A binder for this site on a Clan AA aspartic protease from the TACK group of archaea had to meet a surface that mixed acidic side chains and exposed loop backbone with aromatic and aliphatic patches. Covering polar groups costs them their water, so burial of the hydrophobic surface had to be reconciled with charge and hydrogen bonding. Every structure and outcome described here was computed, and no affinity was measured.

The target sequence was: MVVAVRLKIKTADEKEITVPAIANTGFESDKPEIIIPREVARNLGLSPKKLSAEATIEEYRGAGGKKFKAYTLKSTAKAWVVTEDREVGPVDVVLTVVYGEKDVLLSDKAIDALNLVLLKPGAGIWKFFDEPPEKTRESIKP

The starting binder, a nanobody, was: QVQLVESGGGLVQAEGSLRLSCLVSGDIEFGYSVGWYRQAPGKQREFVARISFIGRIEYADSVRGRFTISKDNSKKTLYLQMGSLQPEDTAVYYCRLKSNGVYWGQGTQVTVSS

The two are predicted to dock like this:
Amino acid sequence: MVVAVRLKIKTADEKEITVPAIANTGFESDKPEIIIPREVARNLGLSPKKLSAEATIEEYRGAGGKKFKAYTLKSTAKAWVVTEDREVGPVDVVLTVVYGEKDVLLSDKAIDALNLVLLKPGAGIWKFFDEPPEKTRESIKP
Amino acid sequence: QVQLVESGGGLVQAEGSLRLSCLVSGDIEFGYSVGWYRQAPGKQREFVARISFIGRIEYADSVRGRFTISKDNSKKTLYLQMGSLQPEDTAVYYCRLKSNGVYWGQGTQVTVSS
Repeated sequence: MVVAVRLKIKTADEKEITVPAIANTGFESDKPEIIIPREVARNLGLSPKKLSAEATIEEYRGAGGKKFKAYTLKSTAKAWVVTEDREVGPVDVVLTVVYGEKDVLLSDKAIDALNLVLLKPGAGIWKFFDEPPEKTRESIKP
Repeated sequence: QVQLVESGGGLVQAEGSLRLSCLVSGDIEFGYSVGWYRQAPGKQREFVARISFIGRIEYADSVRGRFTISKDNSKKTLYLQMGSLQPEDTAVYYCRLKSNGVYWGQGTQVTVSS
């Protein structure tokens, strides 16, 4: 079990999607950053042509030496965490499309910026930073 | 519990090379990043290099082009290949793993003589 939250993402072009996102503190970044898979990028109108024009492209090697591409948008996107009772945001985020990734991932800086506190990440238990110490929330089911 | 054990430190001449290893043991249930930090006498511990769980590699500006981080998942080992070493690289080098918590190794001393 991991902490997953409902995340609204809005690009500079005003394209918008709401998707499950995994809060992963092992994803370290310099600025609040969100990794999205190819399918989510397509639904935000980020075609390969647009990514080639508007993103910085890097190649990485994963486990077993497999290469994959990452496209980091030069423009800033907005993100919100949406629950039944609250909408927390917007926060400015760096949006990175990673081919081969299956999930939307929040970086450690994005988790902090969205005021998420991971209480028991293995059990999917979290809260917002401004909530009482005894408040708990459960991970959504992706 | 996660344990990190560094090895490979030692004394090396300026412009020399050294390879550090970090053996990662224990069960890690989440995605994690692994990396190297260093601490020279009288200074704060500083970032050297890391690999995110997606494989993104980052280096401190002071080591970019001279050091190479890599890992071997089958051996559960993280490496730091250090080349073109300078006296300023003298420090205790620490292996670090971050997941839902932060884990540090005990450190390995690297000393670069002029």

Residues are numbered sequentially along each chain, without an antibody numbering scheme. Each design was made from, and compared with, the best one so far, termed the incumbent.

Bearing G31I, S52G and E58K, the first design was predicted to bind less strongly than the starting nanobody. Binder G31, in CDR1, had only grazed target N24 and G26. In CDR2, S52 had no stable contact, and E58 lay near the like charge of target D30. Although lysine should have relieved that repulsion, the variant could not be placed reliably, and no single substitution could be blamed.

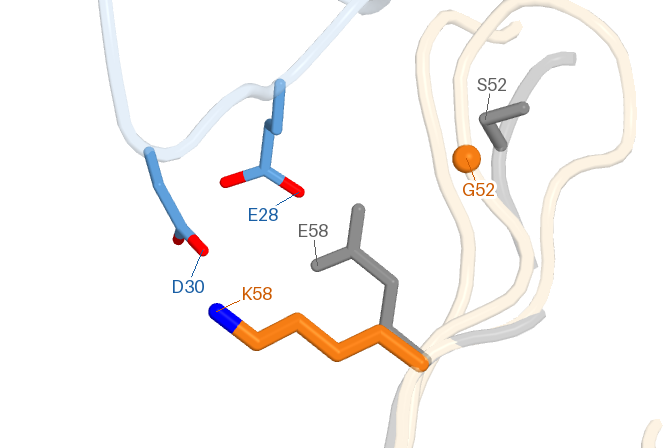
E58K and S52G overlaid on the earlier pose near target E28 and D30, with old side chains gray, new ones orange and target residues blue. Here and below, any dashes link polar atoms that lie close in one sampled model; the text goes by what most predictions agree on, which may be fewer bonds.

With G31I alone, predicted engagement with the target also faded, and the binding mode was again uncertain. Replacing glycine with a branched side chain beside target N24 and G26 added bulk and restricted the backbone, which the starting CDR1 may have accommodated poorly.

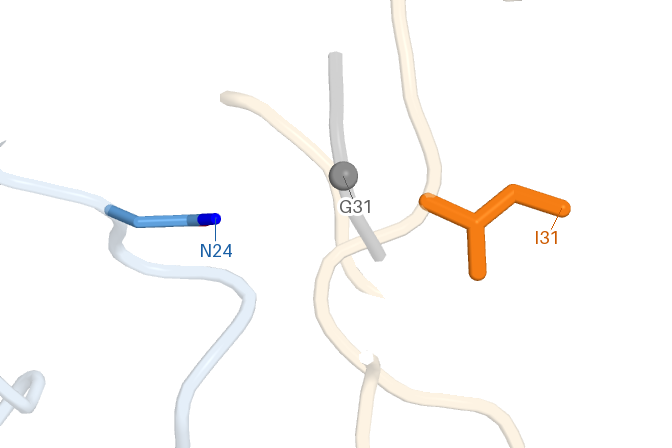
G31I overlaid on the earlier pose, beside target N24.

For S33D, in CDR1, the computed direction of binding was downward. The binder's serine had hydrogen-bonded to target E28, whereas the variant found no dependable pose. Aspartate presumably replaced a hydrogen-bond donor with a repelling charge.

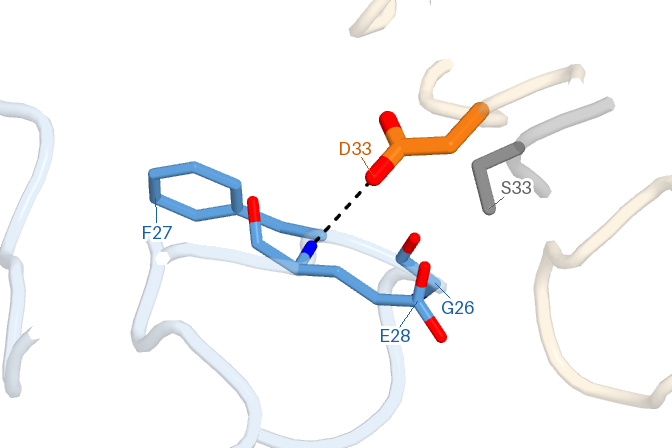
S33D beside target G26, F27 and E28.

The form combining E29P, G31I and E58K was predicted to grip the target far more tightly, and became the incumbent. Binder I31 now packed against target N24, G26, F27 and L105, while K58 turned the repulsion with target D30 into a salt bridge. Elsewhere, binder S33 gained a hydrogen bond to the target's G26 backbone, S99 one to N24, and R56 a salt bridge to the target's own E58. Position 29 made no stable contact before or after. Since G31I had fared worse alone, its value evidently depended on context. Proline may have shaped CDR1 to present the isoleucine, but its contribution was not isolated.

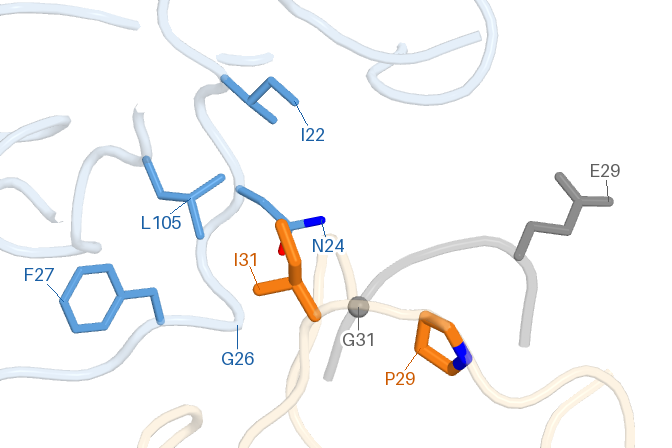
G31I and E29P, with target I22, N24, G26, F27 and L105.

Built from this incumbent, the R56T and R96T variant was by prediction much the weaker binder. In CDR2, R56 had formed salt bridges with target E33 and E58, hydrogen-bonded to Y60, T72 and T96, and lain against Y60. In CDR3, R96 had paired with target E28. Short, neutral threonines could hardly replace these interactions, and no credible pose emerged, although the loss could not be apportioned between them.

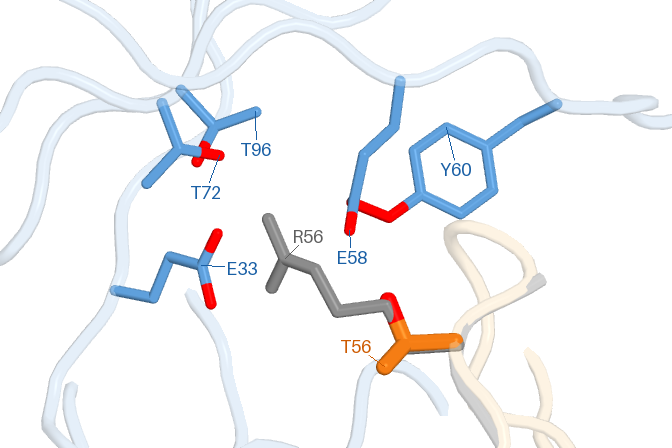
R56T overlaid on the earlier pose, among target E33, E58, Y60, T72 and T96.

With I57L, the binder was expected to bind more avidly, and this substitution was carried forward. Neither side chain at this CDR2 position touched the target consistently. Binder I31 even lost its packing on target L105, and S33 one hydrogen bond to the G26 backbone, so the contacts did not explain the gain.

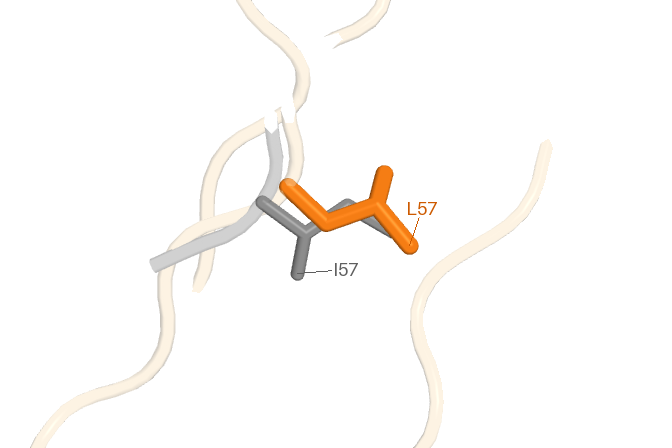
I57L, with no target residue near enough to be drawn.

Carrying S33L and S99N, the next design bound far less strongly in the model. Both binder serines had made backbone-to-backbone hydrogen bonds with target G26. S33 had also bonded to target E28, and S99, in CDR3, to N24 and T25. The variant had no reliable placement, perhaps because larger side chains disturbed this close approach to the target loop.

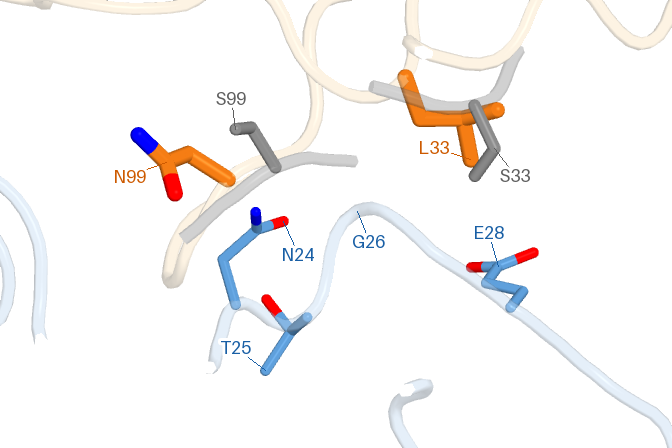
S33L and S99N, with target N24, T25, G26 and E28.

Under I31V, Y32F and I54A, computed engagement fell sharply, leaving the pose unresolved. Binder I31 had rested on target N24, G26 and F27, Y32 had brushed G26, and I54, in CDR2, had packed against I35 and F68. Shortening both isoleucines plausibly sacrificed hydrophobic burial, though an effect of the missing tyrosine hydroxyl could not be excluded.

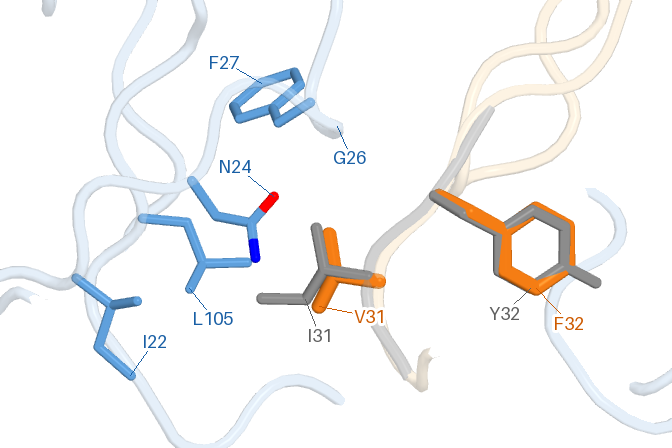
I31V and Y32F overlaid on the earlier pose, near target I22, N24, G26, F27 and L105.

For K58E with K98R, the predicted trend was steeply downward. Binder position 58 exchanged its salt bridge with target D30 for the original repulsion. In CDR3, R98 kept the lysine's packing on target E28, lost that on T25 and paired with D108, while binder R50 gained a salt bridge to E28. The restored repulsion was a plausible cause, but the new salt bridges did not establish that R98 was harmless.

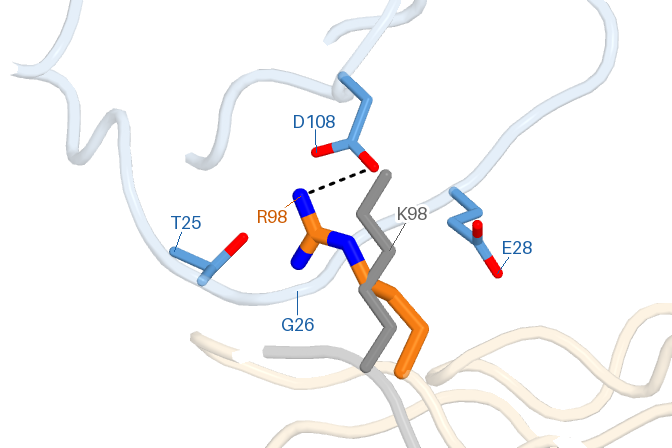
K98R among target T25, G26, E28 and D108.

The S33T form gripped less tightly in the model. Threonine preserved the backbone pairing with target G26 and the packing on E28, but its hydrogen bond went to the G26 backbone in place of E28. A new salt bridge from binder R50 to target E28 did not compensate. Alongside the aspartate and leucine variants, this suggested that the position needed a compact donor able to point at E28.

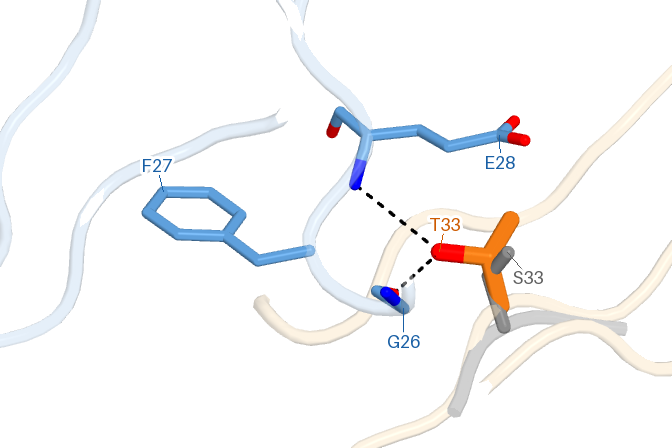
S33T beside target G26, F27 and E28.

The R56Y variant was computed to be a far weaker binder than the incumbent, and lacked a trustworthy pose. Arginine had bridged target E33 and E58, bonded to Y60 and T72, and packed on Y60. Tyrosine offered a ring and a hydroxyl but, like threonine, no positive charge, which this acidic patch appeared to require.

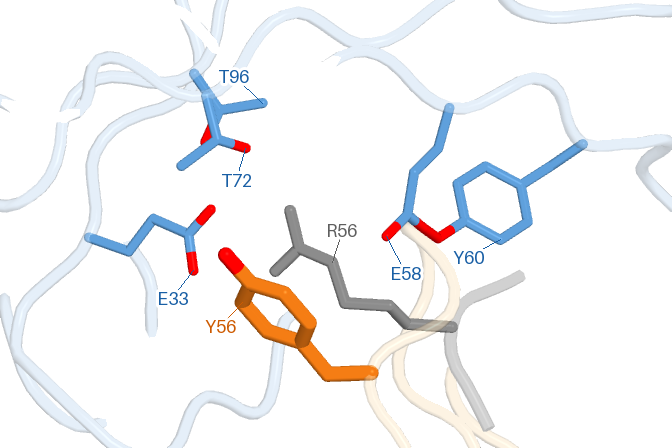
R56Y among target E33, E58, Y60, T72 and T96.

With I31E, G55E and K58R, the binder was expected to bind much less avidly. Binder I31 had covered target N24, G26 and F27, G55 in CDR2 had skimmed Y60, and K58 had paired with D30. No convincing complex resulted. Adding carboxylates against an acidic target, one at a packing position, seemed a likelier cause than the charge-preserving K58R, though none was tested separately.

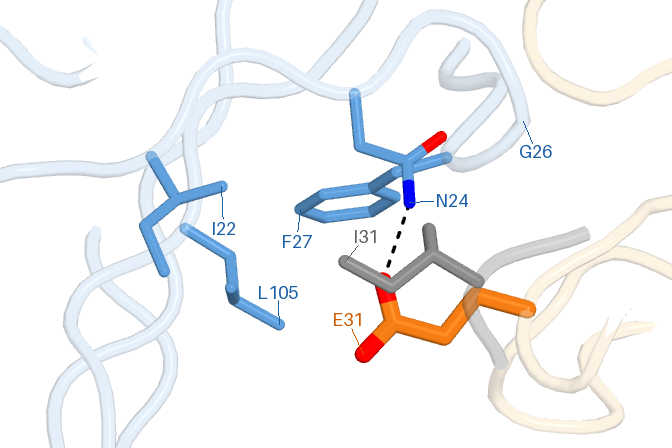
I31E near target I22, N24, G26, F27 and L105.

Bearing V34I and S52G, the binder was predicted to bind more strongly, and replaced the incumbent. Position 34, in CDR1, had no persistent target contact in either form, and glycine at 52 gave up the serine's marginal touch on target E28. The contacts offered no explanation, leaving internal packing or loop adjustment as conjectures.

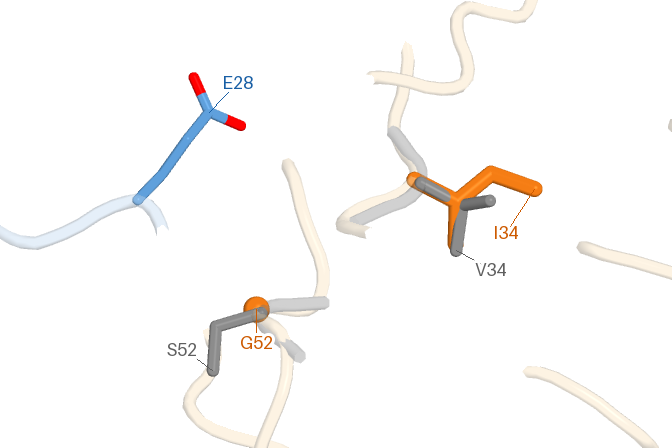
S52G and V34I, with target E28.

With G55D and S99H, modelled engagement weakened. Binder D55 exchanged a faint contact with target Y60 for a hydrogen bond to the R61 backbone. H99, however, merely grazed target N24, T25 and G26, losing the backbone hydrogen bonds that serine had made to the latter two, although binder N100 gained one to T25. As with asparagine, a larger residue at 99 may have fitted the loop poorly, but neither was examined alone.

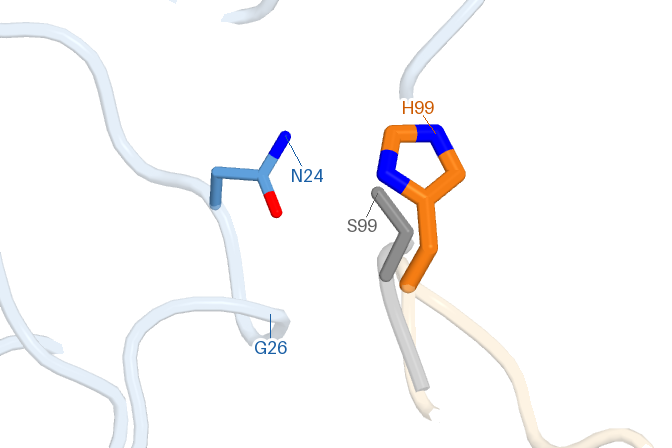
S99H beside target N24 and G26.

For F53Y with V102E, the predicted direction was upward, and both were retained. In CDR2, Y53 kept the phenylalanine's packing on target I35 and L105 and added a hydrogen bond to E101. Binder K98 also gained a hydrogen bond to target T25, while position 102, in CDR3, remained without stable contact. A hydroxyl reaching a carboxylate beside the hydrophobic patch was an attractive explanation, although V102E may have contributed indirectly.

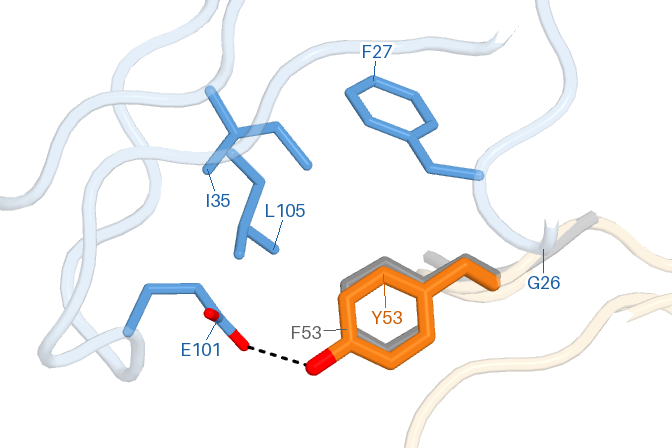
F53Y among target G26, F27, I35, E101 and L105.

This last design was the best overall, with a confidently modelled interface and far stronger predicted binding than the start. It carried E29P, G31I, V34I, S52G, F53Y, I57L, E58K and V102E.

Its sequence was: QVQLVESGGGLVQAEGSLRLSCLVSGDIPFIYSIGWYRQAPGKQREFVARIGYIGRLKYADSVRGRFTISKDNSKKTLYLQMGSLQPEDTAVYYCRLKSNGEYWGQGTQVTVSS

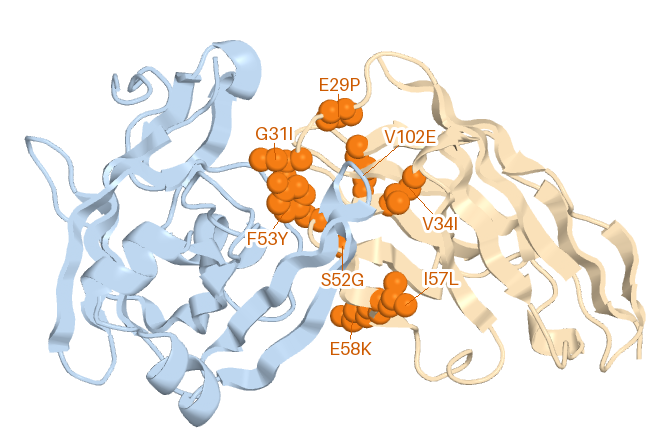
The whole final complex, with the target pale blue, the binder pale orange and side chains that differ from the start as orange spheres.

Taken together, the predictions favored positive charge opposite the target's carboxylates: binder R56 against E33 and E58, K58 against D30, and R50, R96 and K98 around E28. They favored serines at binder positions 33 and 99, where the backbone paired with target G26 and the hydroxyls reached E28 and N24, with N100 adjoining target N24, T25 and P121. Packing came from binder I31 on target N24, G26 and L105, from I54 on Y60, and from Y53 on I35 and L105, with its hydroxyl directed at E101. I31 was favored only in designs that also held P29 and K58. The predictions argued against acidic residues at binder positions 31, 33 and 58, removal of the arginine at 56, enlargement of either serine, and trimming of the packing isoleucines, although much of this evidence came from combined substitutions.